# Substitutions in a minibinder against an SRPBCC domain-containing protein

The target was an SRPBCC domain-containing protein from Microbacteriaceae.

Target sequence: MRLTFSASRTLPASAERVWQLLTEPEQFAVWFGTDQVAVPLDELEMDVRPGGKMRATMRLPGGGEIRWRGVYVEVRAPEFLSMGLSDQPDDDLGVPIEFSLDTVVGGTRLTIVQDRGGFSDEQVERTIAGYGSFLETMDRMLASG

Starting binder sequence: MEFDDLFFDFDKFAGDKRAYKDILRAFLELAKGNPPRRKAIKAILEAADSDDWSAEELRKLLSLLFFFFMLNKPRQ

Every structure and binding effect described here was predicted computationally, and none was measured.

Variant 1. F7I/M70L changed two binder residues facing one target helix: F7 lay against target E122, Q123 and R126, and M70 against Q123, T127 and nearby F119. Compared with the starting design, the pair produced tighter predicted binding and became the parent. I7 kept only E122, while L70 traded T127 for R126 and retained a backbone hydrogen bond to target Q114. Compact, branched side chains may have fitted this helix better, though neither substitution was tested alone.

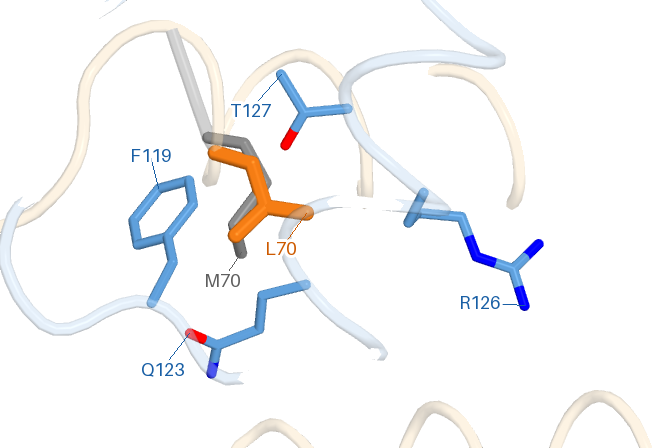
M70L with target F119, Q123, R126 and T127, showing the old side chain in gray, the new one in orange and target residues in blue. These views use one predicted model apiece and draw its polar contacts as dashes; the discussion ignores those that don't recur across predictions.

Variant 2. P36Q/S63E replaced a helix 3 proline that grazed target E65 and a helix 4 serine with no lasting contact. Predicted engagement of the target intensified, and this variant became the parent. Binder Q36 packed against target R67 and hydrogen-bonded to the backbone of R67 and D87, while E63 only brushed target R126. Binder N34 also gained a hydrogen bond to target Q88. Glutamine's amide offers bonds that proline cannot, a plausible source of the gain, although E63 may have contributed.

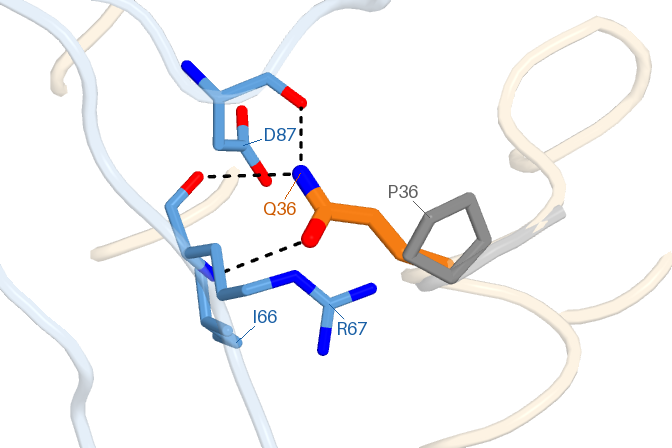
P36Q with target I66, R67 and D87.

Variant 3. R37K/R75Y altered binder R37, which formed a salt bridge with target D87, and R75, a tail residue then without a stable partner. Computationally, the variant bound comparably to the parent, which was retained. K37 preserved the bridge, and Y75 only skimmed target Q88, F119 and Q123. Keeping the charge and adding glancing contacts apparently changed little.

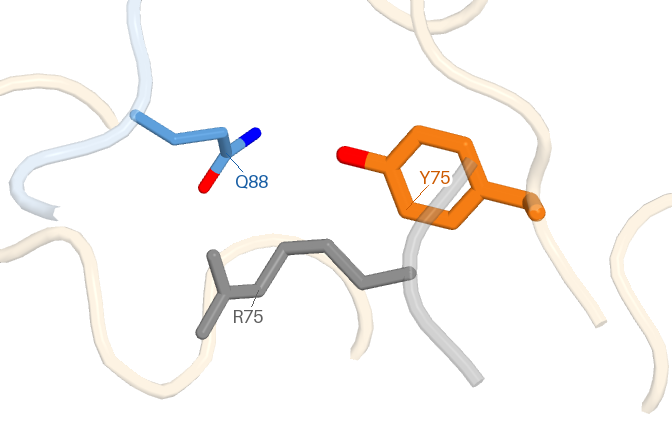
R75Y with target Q88, the old binder overlaid on the new pose.

Variant 4. A40K/L65W enlarged binder A40, which sat against target G64, and L65, which lightly touched target L60. The predicted verdict was a severely impaired binder, and the parent stayed. K40 made a salt bridge with target D87 and W65 reached target I66, but binder Q36 lost its hold on target R67. The added bulk may have disturbed the fit against the target's strands, outweighing the new bridge.

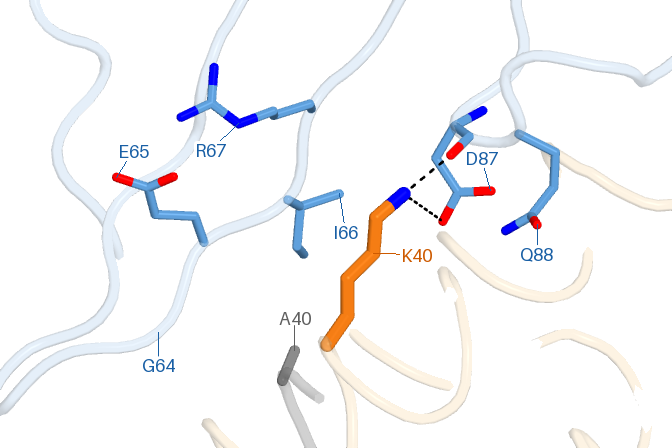
A40K with target G64, E65, I66, R67, D87 and Q88.

Variant 5. D4E/L64Y changed binder D4, which hydrogen-bonded to target S120 and Q123, and L64, which rested on target Q36. Predicted binding was down, so both were dropped. E4 still touched its partners but made neither hydrogen bond, while Y64 added target T34. Glutamate's extra carbon may have misplaced the carboxylate, or the tyrosine may have shifted helix 4, since binder F68 lost target I66.

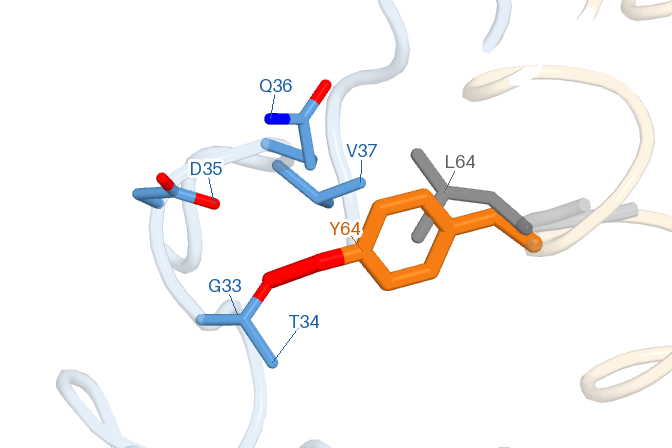
L64Y with target G33, T34, D35, Q36 and V37.

Variant 6. F67R/L70Y replaced two helix 4 residues. Binder F67 packed against target T127, G130, Y131 and F134, and L70 touched F119, Q123 and R126 and bonded through its backbone to Q114. The pair produced far looser predicted binding than the parent and was discarded. The new arginine kept only G130 and F134, and Y70 touched R126 and T127, losing F119, Q123 and the Q114 bond. A charge probably suited this largely nonpolar patch poorly, though the tyrosine could share the blame.

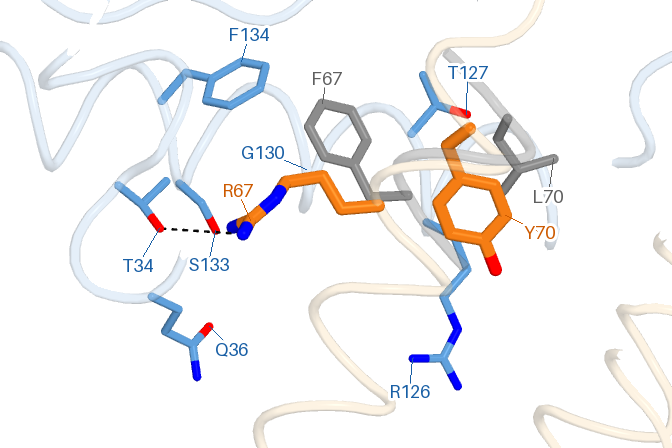
F67R/L70Y with target T34, Q36, R126, T127, G130, S133 and F134.

Variant 7. F8R/N72S changed binder F8, which made no consistent target contact, and N72, which packed against target S86 and hydrogen-bonded to D87. Modelled engagement intensified, making this the new parent. S72 kept both interactions, R8 found no partner, and binder I7 picked up target R126. The contacts did not clearly explain the gain. Serine may have made the same bond with less crowding, or R8 may have acted indirectly.

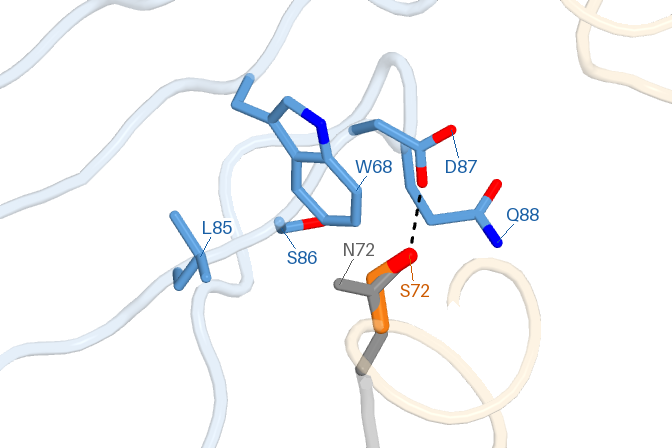
N72S with target W68, L85, S86, D87 and Q88.

Variant 8. D11N/P74A altered binder D11, salt-bridged to target R126, and P74, which grazed target F119. Computationally, this binder performed much like the parent and was not kept. N11 hydrogen-bonded to R126, and A74 had no regular contact. Neither the charge at position 11 nor the proline seemed essential.

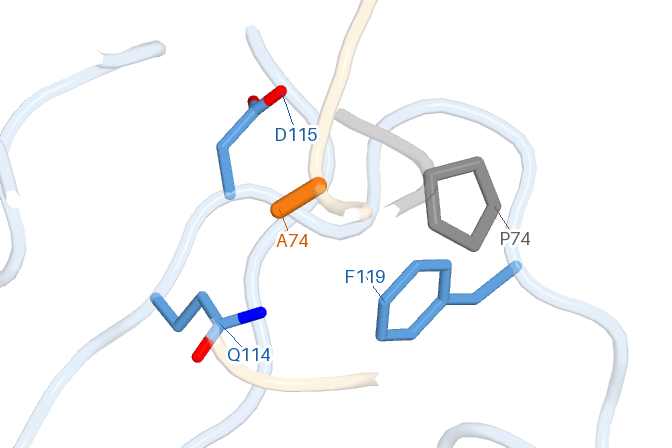
P74A with target Q114, D115 and F119, the old binder overlaid on the new pose.

Variant 9. I23V/R75N changed binder I23, a helix 2 residue away from the contacts, and R75, which in this parent touched target G94 and hydrogen-bonded to the L93 backbone. The prediction was an impaired binder, leaving the parent in place. Neither new residue engaged the target, and binder I7 lost target E122. The cost could have come from releasing the tail or from altered packing within the binder.

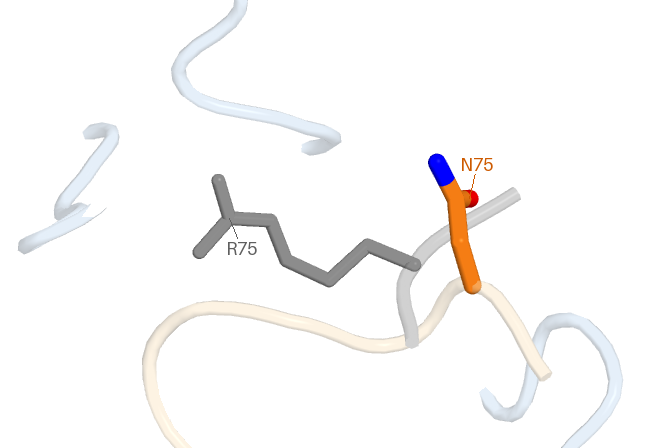
R75N, with the old binder overlaid on the new pose and no target residue near enough to draw.

Variant 10. D11N/A19K again removed the binder charge paired with target R126, and replaced A19, a helix 2 residue without a target partner. Predicted binding was flat, and the parent was unchanged. N11 barely reached R126 this time, and K19 made no lasting contact. Together with variant 8, this suggested that the salt bridge contributed little.

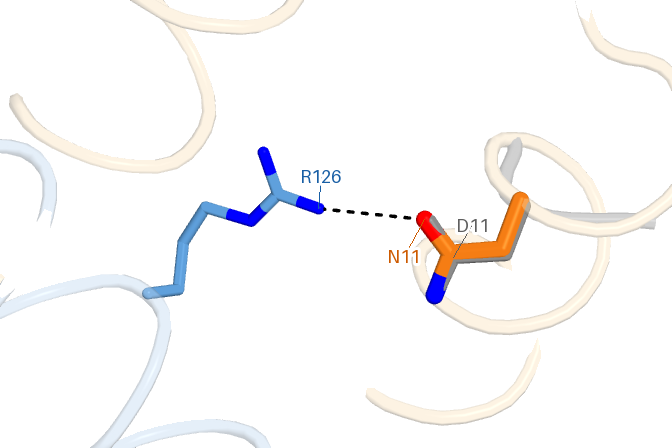
D11N with target R126.

Variant 11. F10Y/R37K modified binder F10, which lay against target R126, and R37, the salt-bridge partner of target D87. The pair produced looser predicted binding than the parent and was set aside. Both interactions survived and binder E63 gained a bridge to R126, but binder N34 lost its bond to the target D87 backbone. Since K37 had been tolerated in variant 3, the tyrosine hydroxyl was the likelier cause, although that comparison involved a different parent and partner substitution.

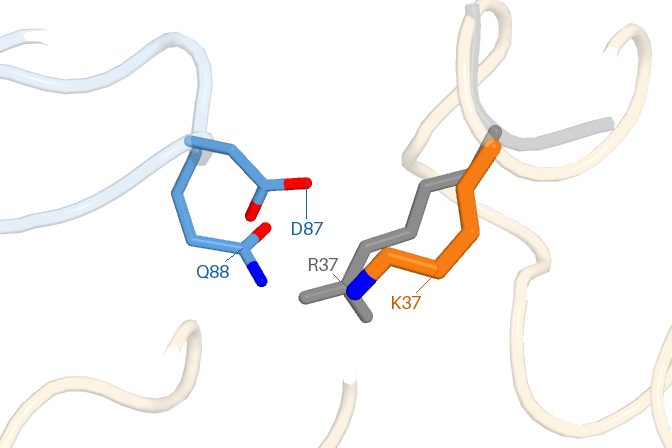
R37K with target D87 and Q88.

Variant 12. P74A/R75N combined two substitutions in the binder's tail, where P74 brushed target F119 and R75 contacted L93 and G94. Predicted engagement persisted essentially unchanged, so the parent stood. A74 settled against target Q88, while N75 had no steady partner. The arginine's contacts thus looked dispensable, pointing to I23V as the problem in variant 9, unless A74 compensated here.

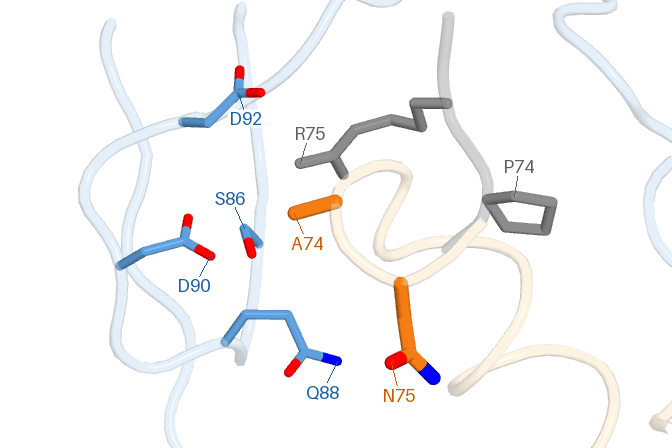
P74A/R75N with target S86, Q88, D90 and D92, the old binder overlaid on the new pose.

Variant 13. I44V/L65F changed two binder residues beside target L60: I44 packed against it and L65 just reached it. Computationally, the variant bound about as well as the parent and was not adopted. V44 only grazed target L60 and P61, whereas F65 packed against L60. One side chain's growth may have offset the other's shrinkage, keeping this nonpolar spot covered.

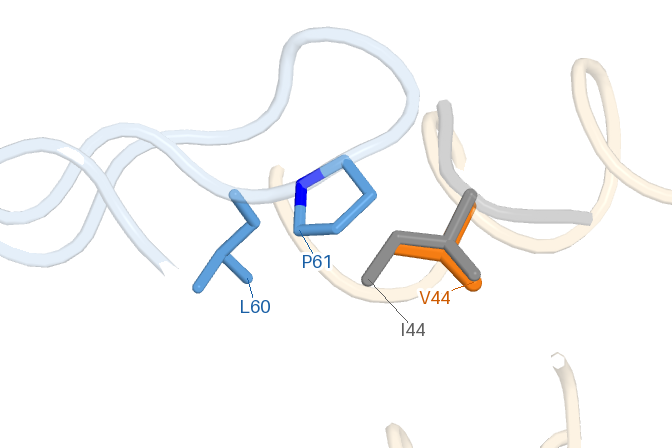
I44V with target L60 and P61.

Variant 14. R37G/L64F replaced binder R37, bridged to target D87, and L64, which lay against target Q36. The computed verdict was an impaired binder, and the parent remained. F64 spread across target Q36, V37, M58 and L60, but G37 left the salt bridge broken and binder F68 lost V37. The missing charge, glycine's tendency to loosen helices, or crowding by the new ring could each have outweighed the extra packing.

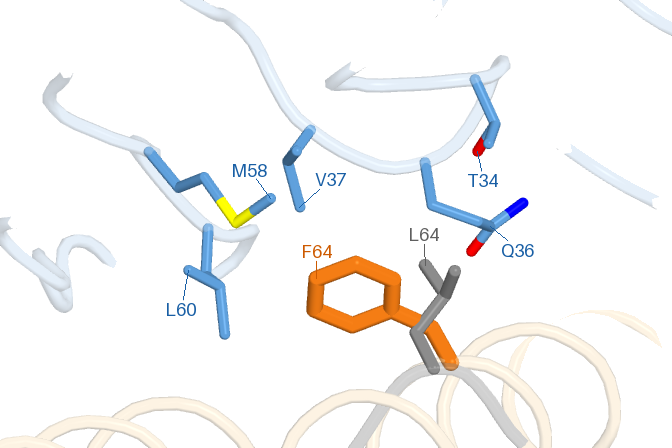
L64F with target T34, Q36, V37, M58 and L60.

Variant 15. F3L/Q36D changed binder F3, which rested on target Q123, and binder Q36, which packed against and hydrogen-bonded to target R67. Predicted binding was flat, and neither was carried forward. L3 barely touched Q123, while D36 formed a salt bridge with R67. Either kind of polar partner seemed acceptable to that arginine, though a gain there could have masked a loss at position 3.

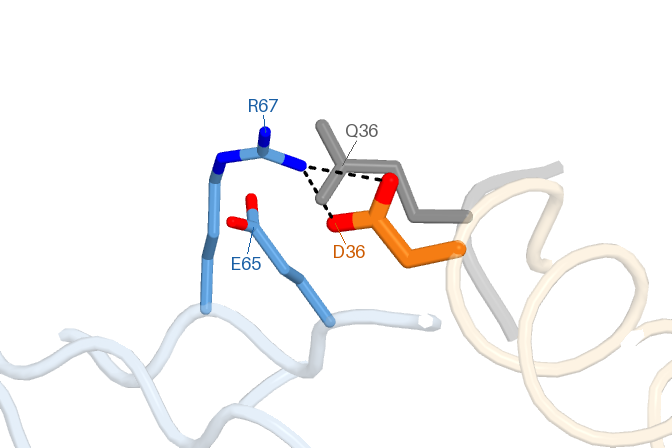
Q36D with target E65 and R67.

Variant 16. D4Q/W53S replaced binder D4, hydrogen-bonded to target S120 and Q123 despite the like charge of nearby E122, and W53, which covered target loop residues P61 and G62. The pair produced looser predicted binding than the parent and was rejected. Q4 only skimmed its partners, and S53 lost touch with the loop. Any relief of repulsion was evidently too small to repay the lost bonds and packing.

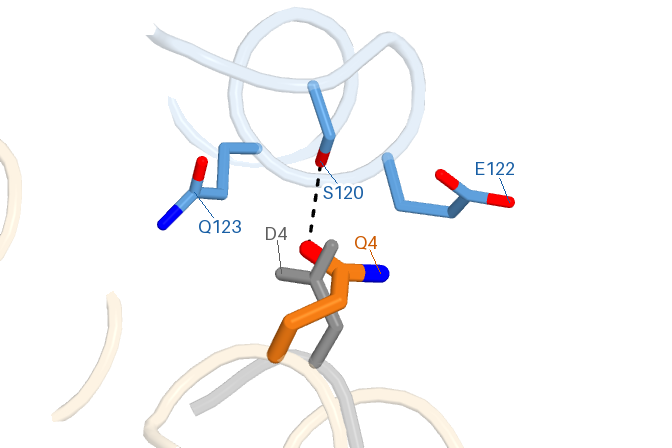
D4Q with target S120, E122 and Q123.

The best design overall was variant 7, carrying F7I/F8R/P36Q/S63E/M70L/N72S. It was predicted to bind far better than the starting design, with a confidently modelled interface.

Final binder sequence: MEFDDLIRDFDKFAGDKRAYKDILRAFLELAKGNPQRRKAIKAILEAADSDDWSAEELRKLLELLFFFFLLSKPRQ

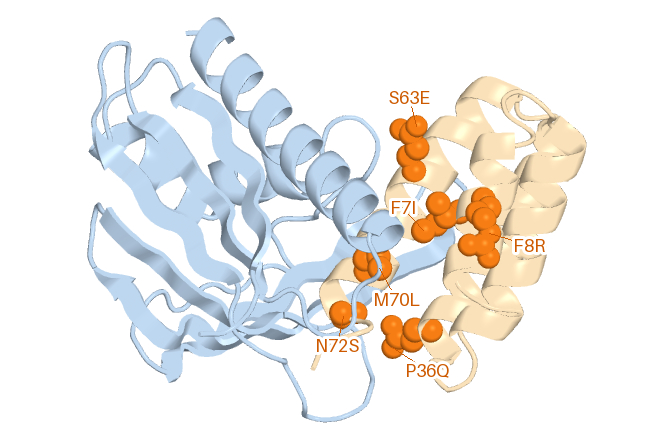
The whole final complex, with the target pale blue, the binder pale orange and side chains that differ from the start as orange spheres.

The predictions favored a hydrophobic center on binder helix 4. F67 lay against target T127, G130, Y131 and F134; F68 against V37, M58, I66 and W68; L70 against F119 and Q123; and L71 against W68, L85 and Y131. Positions 68 and 71 were never varied, so their importance rested on contacts alone. At the edges, binder I7 met target E122 and R126, and W53 covered target P61 and G62.

Around this center, the predictions favored well-placed polar groups: binder D4 for target S120 and Q123, glutamine or aspartate at 36 for target R67, and a positive residue at 37, preferably arginine, with serine at 72 for target D87. Binder positions 11 and 74 tolerated the changes tried.

They disfavored variants with a charge at binder 67 and tyrosine at 70, bulk at both 40 and 65, an aromatic ring at 64, a longer side chain at 4, glycine at 37 or serine at 53, and more tentatively Y10 and V23. Because every substitution came paired with another, these remained warnings about combinations rather than proof against any single residue.